# Design review: a minibinder against the HRDC domain of exosome component 10

The target was the HRDC domain of the Exosome complex component 10 homolog from Drosophila melanogaster, a protein involved in RNA processing and decay. The site was a largely helical surface of hydrophobic, polar and charged side chains.

Target sequence: DNRQLYALRGIFEWRDATARSEDESYGYVLPNHMMLQIAESLPREMQGILACCNPIPPLVRQQLHTLHQIVLKARDQPLVK

Starting binder, 76 residues: SREKMKEIRRRLEALEKKMPRVSPPIRHFYSLLKRAFNLLDAARNVSERDRRILIAALMSVLRDLERTVKEALAAQ

The binder met this surface with its second and third helices. All structures were computer models, and each effect on binding was predicted from them rather than measured. Every round mutated the best design so far, called the parent, and was compared with it.

## Helix 3 around target Arg9, and the helix 2 flank

In round 1, His28Trp/Leu54Thr was predicted to destabilize the complex severely. Binder Leu54 had rested against target Leu5, Leu8 and Arg9, whereas threonine only grazed Leu5 and Arg9. Tryptophan replaced the histidine's hydrogen bond to target Gln37 with packing. The lost hydrophobic contact was a plausible cause, but neither mutation was tested alone.

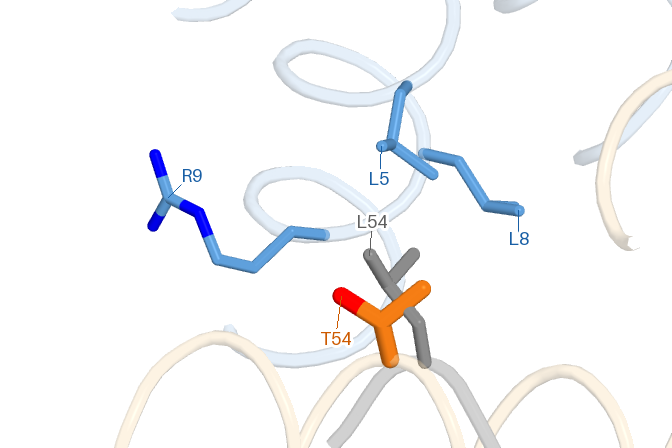
Leu54Thr beside target Leu5, Leu8 and Arg9, with the old side chain gray, the new one orange and target residues blue. The close-ups each come from a single predicted structure, whose polar contacts are dashed; a bond that most other predictions lack is treated as absent in the text.

Round 2 tried Ile53Gln, and computed binding went down. Isoleucine had lain against target Arg9 and Glu13, while glutamine hydrogen-bonded to Arg9. Charged residues have nonpolar stems, and covering these may have been worth more than an exposed hydrogen bond.

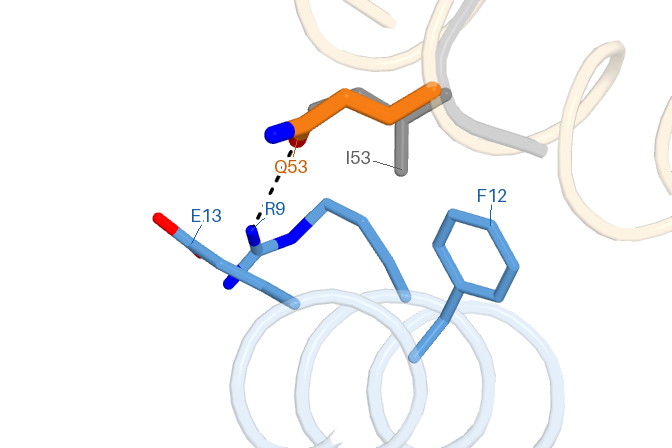
Ile53Gln with target Arg9, Phe12 and Glu13.

Leu39Met, in round 3, left the modelled interaction about the same. Methionine, similarly hydrophobic but more flexible, touched target Asp1, Gln4 and Leu5 just as leucine had. The parent was kept.

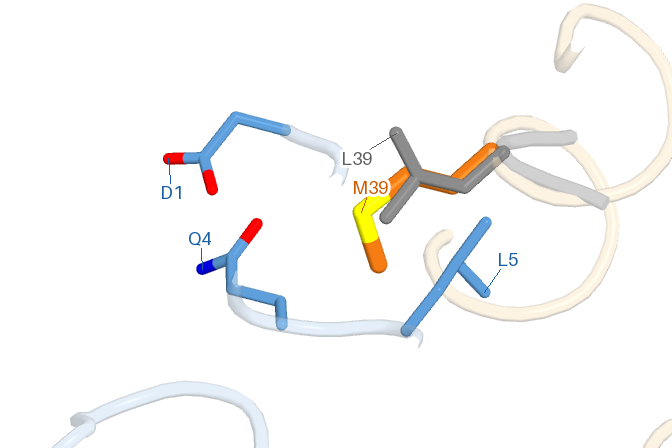
Leu39Met with target Asp1, Gln4 and Leu5.

Round 4 introduced His28Tyr/Asp50Tyr, which was expected to reduce affinity. Binder Tyr50 lay against target Leu5, Tyr6 and Arg9 and hydrogen-bonded to the Tyr6 backbone, but the aspartate's salt bridge to Arg9 was gone. Binder Tyr28 gave up the bond to target Gln37 and hardly reached Glu40. The added packing apparently could not repay these polar losses.

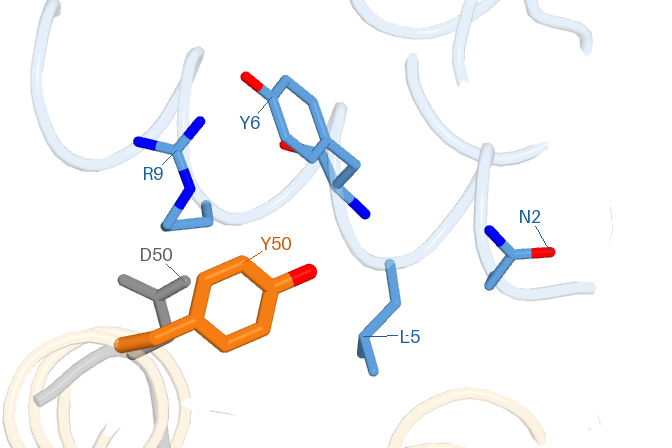
Asp50Tyr among target Asn2, Leu5, Tyr6 and Arg9.

In round 5, Asp50Gln was predicted to be harmful. Glutamine stayed against target Arg9 but, being neutral, could not form the salt bridge. The links from binder Arg49 to target Glu13 and from binder Asp64 to target Asn32 also disappeared. Both replacements of Asp50 suggested that its negative charge mattered.

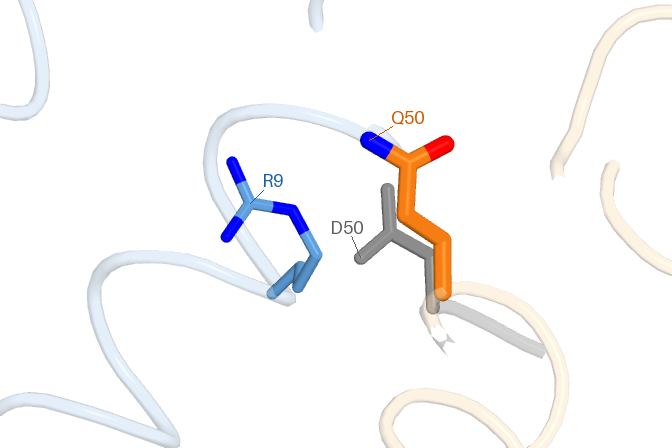
Asp50Gln facing target Arg9.

## The patch at target Arg15 and Tyr26, and the interface edges

Round 6 made Ser60Gln, and the modelled interaction got much stronger. Serine had scarcely reached target Arg15, Tyr26 and Asn32. Glutamine hydrogen-bonded to Arg15 and leaned on Tyr26, probably because its longer side chain carried a polar group across the gap. Binder Leu40 also gained contact with target Leu5. This design became the parent.

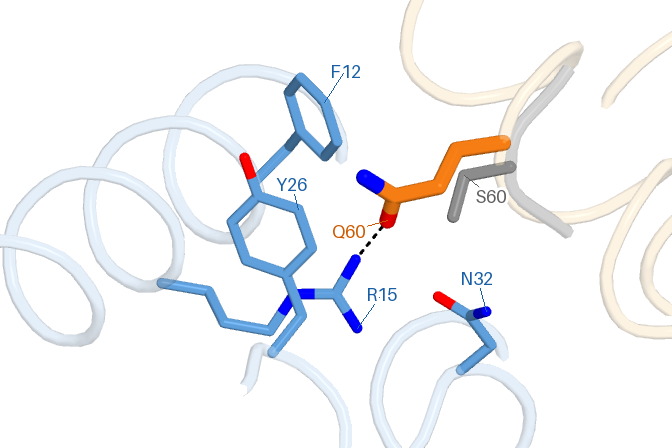
Ser60Gln with target Phe12, Arg15, Tyr26 and Asn32.

Arg35Lys, in round 7, was predicted to be harmless but offered no gain and was not kept. Lysine preserved the positive charge and the salt bridge to target Glu40.

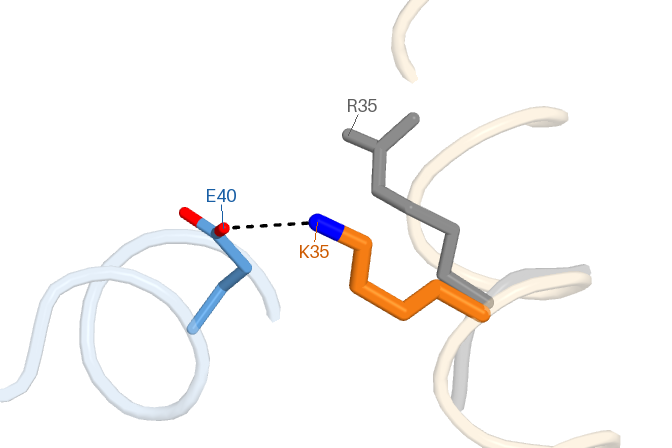
Arg35Lys opposite target Glu40.

With Arg49Tyr/Gln60Thr in round 8, computed binding fell sharply. Threonine still touched target Tyr26 but lost the hydrogen bond to Arg15. Tyrosine removed a positive charge close to target Arg9, yet exchanged the salt bridge with Glu13 for a hydrogen bond. Some helix 2 packing also vanished, so the cost could have had several sources.

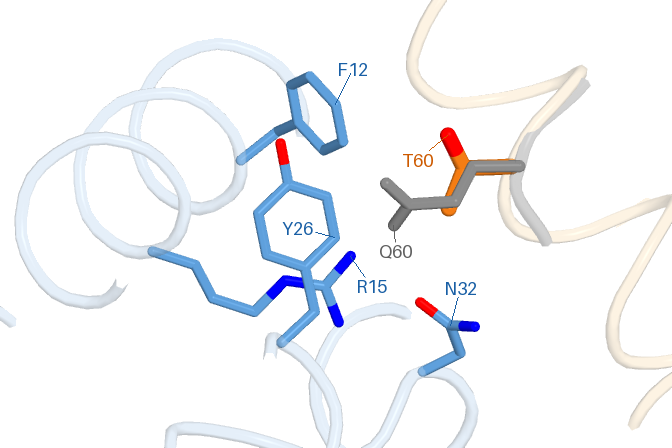
Gln60Thr with target Phe12, Arg15, Tyr26 and Asn32.

Round 9 tested Val61Ile, with no appreciable change in expected affinity. Valine touched target Asn32, and the larger isoleucine also reached Met35 and Leu36. Meanwhile binder Leu40 lost contact with target Leu5, which may have offset the extra packing. Valine stayed.

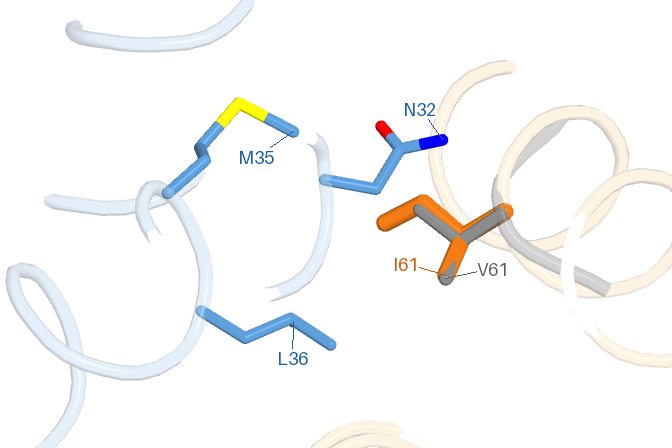
Val61Ile near target Asn32, Met35 and Leu36.

Round 10 repeated Leu39Met, now alongside Gln60, and it was predicted to stabilize the complex slightly. Methionine retained the contacts with target Gln4 and Leu5 and dropped that with Asp1. These contacts did not explain the gain, or the difference from round 3. Met39 was carried forward.

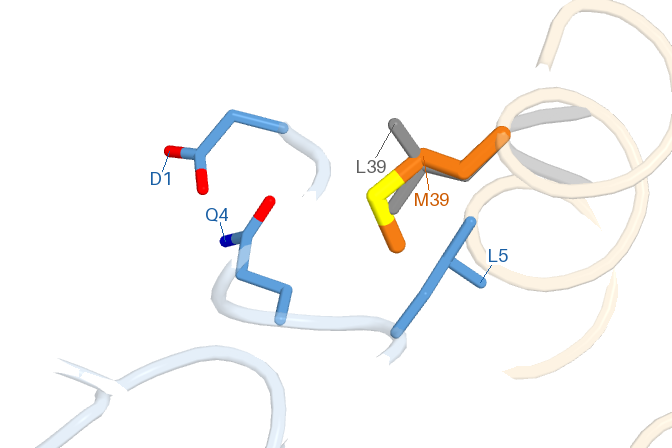
Leu39Met beside target Asp1, Gln4 and Leu5.

In round 11, Gln60Thr alone weakened the modelled interaction. Contact with target Tyr26 again survived while the bond to Arg15 did not. Like serine, threonine seemed too short to reach the arginine, although its hydroxyl can form hydrogen bonds.

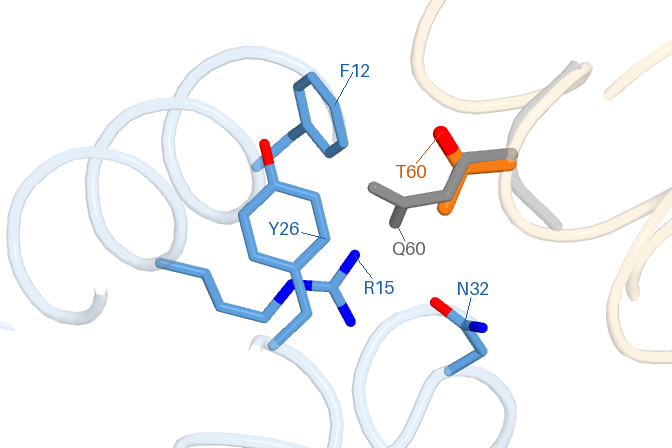
Gln60Thr beside target Phe12, Arg15, Tyr26 and Asn32.

Met39Ile/Val61Ile, in round 12, was expected to reduce affinity greatly. Binder Ile39 touched target Asp1 and Leu5 but no longer Gln4, while binder Ile61 made the same contacts as in round 9. Since Val61Ile had been neutral on an earlier parent, suspicion fell on Ile39, whose branching near the backbone may fit this helix poorly. An effect of the combination remained possible.

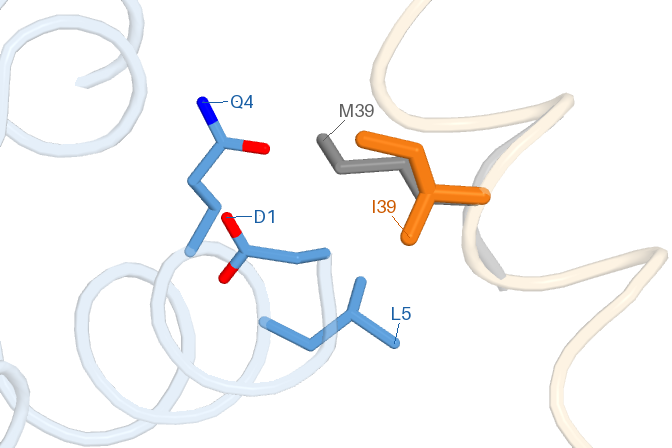
Met39Ile with target Asp1, Gln4 and Leu5.

## Around target Glu13 and Glu40

Round 13 reversed a charge with Arg49Asp, and computed binding dropped. Arginine had formed a salt bridge with target Glu13, despite lying near the like charge of Arg9. The short, acidic aspartate made no lasting contact with the target, suggesting that the bridge had outweighed that repulsion.

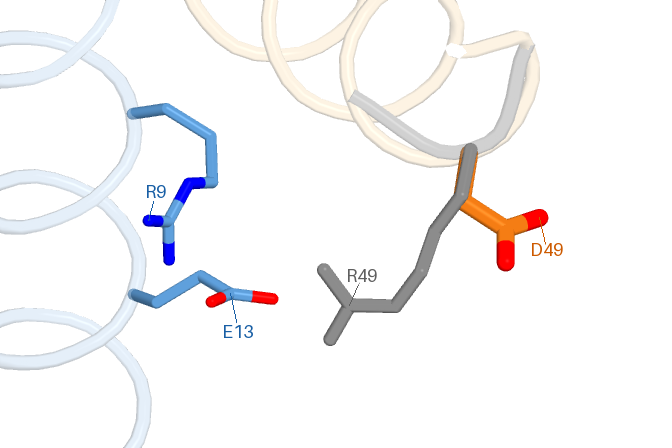
Arg49Asp with target Arg9 and Glu13.

Leu32His/Gln60Thr was predicted to be very harmful in round 14. Binder Leu32 had covered target Leu36, Gln37 and Glu40; histidine hydrogen-bonded to Glu40 but let go of Gln37, as did binder His28. Threonine again lacked the bond to target Arg15. The decline exceeded that from Gln60Thr alone on the same parent, implying that histidine added to the cost.

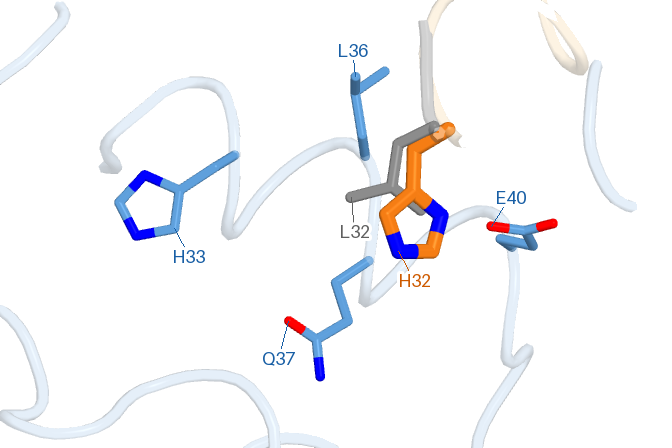
Leu32His among target His33, Leu36, Gln37 and Glu40.

In round 15, Arg35Gln left computed binding essentially unchanged and was not adopted. Glutamine only brushed target Gln4 and Glu40, giving up the salt bridge with the latter. That bridge therefore seemed to contribute little, as is common for charge pairs exposed to water.

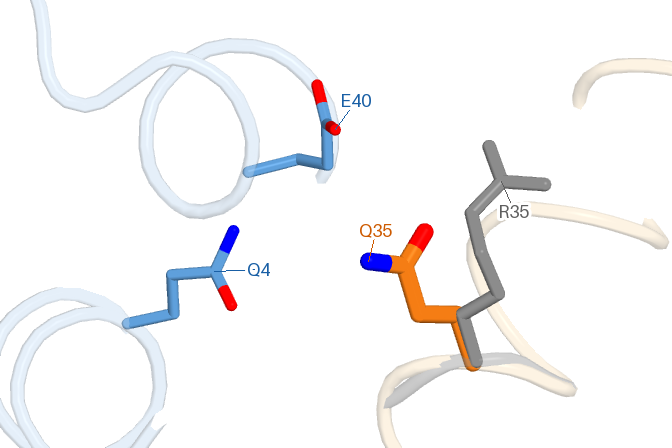
Arg35Gln near target Gln4 and Glu40.

Round 16 combined Leu32Thr/Ile53Lys, and the modelled interaction got far weaker. Threonine gained a hydrogen bond to target Glu40 but lost contact with Gln37. Lysine gained a salt bridge to target Glu13 but lost the contact isoleucine made with Phe12 in this parent. Their effects could not be separated, though polar bonds again looked a poor substitute for hydrophobic packing.

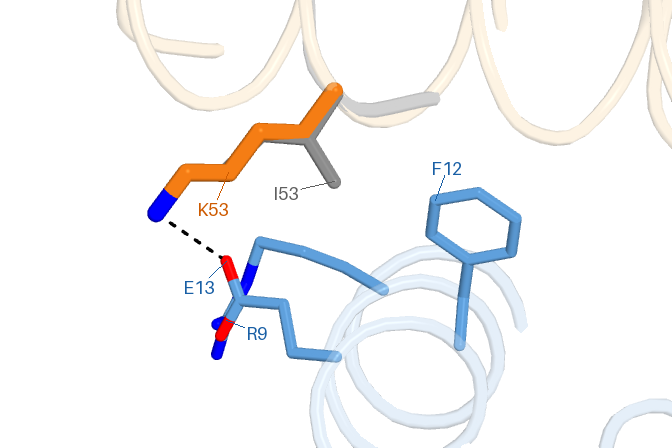
Ile53Lys with target Arg9, Phe12 and Glu13.

## The binder loop and the surface around target Leu8

Asn45Val, in round 17, was predicted to be neutral. Either side chain in this binder loop rested on target Val80, so a more hydrophobic contact apparently added nothing there. Asparagine remained.

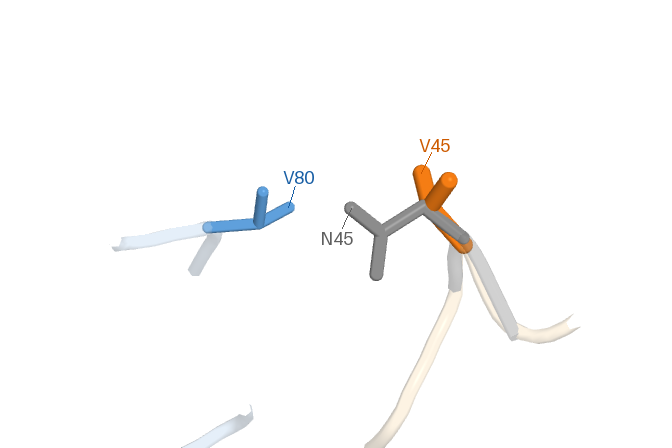
Asn45Val beside target Val80.

In round 18, Leu54Tyr/Val61Leu was predicted to destabilize the complex greatly. No reliable binding arrangement emerged, so new contacts could not be assigned. Tyrosine may have been too bulky for the space leucine filled against target Leu5, Leu8 and Arg9, but Val61Leu could also have contributed.

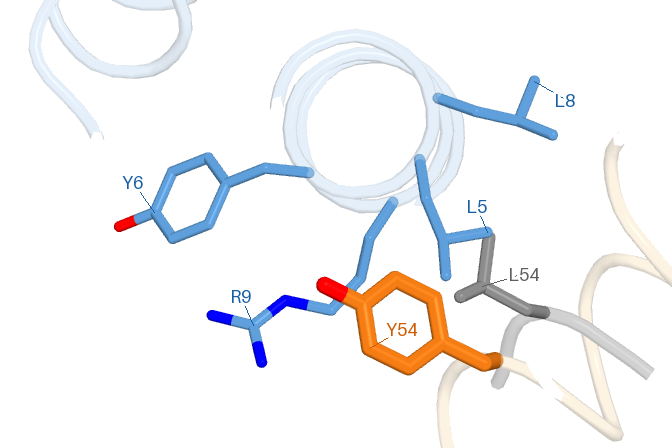
Leu54Tyr with target Leu5, Tyr6, Leu8 and Arg9.

Round 19 brought Phe29Tyr/Ala36Phe, which was expected to enhance affinity slightly. Binder Ala36 had hardly reached the target, whereas phenylalanine spread across target Gln4, Leu8, Leu36, Ala39 and Glu40. Binder Tyr29 stayed against target His33 and Leu36 but left Asn32. Filling the space above the alanine was a plausible source of the gain, although neither mutation was isolated. Both were kept.

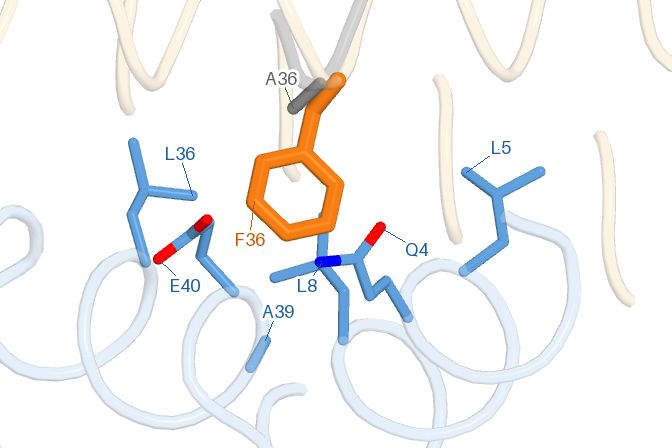
Ala36Phe among target Gln4, Leu5, Leu8, Leu36, Ala39 and Glu40.

## The whole interface

The best design carried Phe29Tyr/Ala36Phe/Leu39Met/Ser60Gln. Its interface was modelled with confidence, and its computed binding was far above that of the starting binder.

Final sequence: SREKMKEIRRRLEALEKKMPRVSPPIRHYYSLLKRFFNMLDAARNVSERDRRILIAALMQVLRDLERTVKEALAAQ

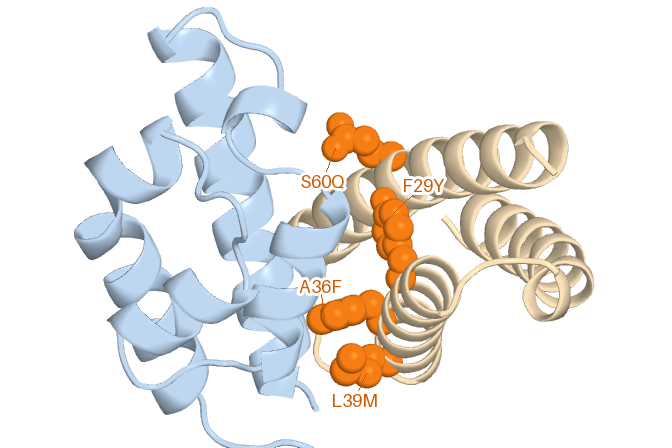
The final complex, with the target pale blue, the binder pale orange and side chains that differ from the start shown as orange spheres.

On binder helix 3, the predictions most clearly favored glutamine at position 60, long enough to hydrogen-bond to target Arg15 while lying against Tyr26. They also favored acidic Asp50 opposite target Arg9 and basic Arg49 opposite target Glu13. Between these polar sites, aliphatic side chains were preferred: Ile53 over target Arg9, Phe12 and Glu13 and, judging from paired mutations, Leu54 against target Leu5 and Leu8.

On binder helix 2, the favored combination included His28 bonded to target Gln37, with Tyr29, Leu32 and Phe36 supplying nonpolar surface around target Leu36, although all these preferences came from paired mutations. Methionine had at most a slight edge over leucine at position 39. Binder positions 35 and 45 tolerated the substitutions tried, and position 61 accepted isoleucine as a lone change.

The predictions argued against shortening binder Gln60, removing the charges at 49 and 50, or placing polar side chains at 32, 53 and 54. A new hydrogen bond or salt bridge did not raise computed binding in any design where it displaced existing hydrophobic packing.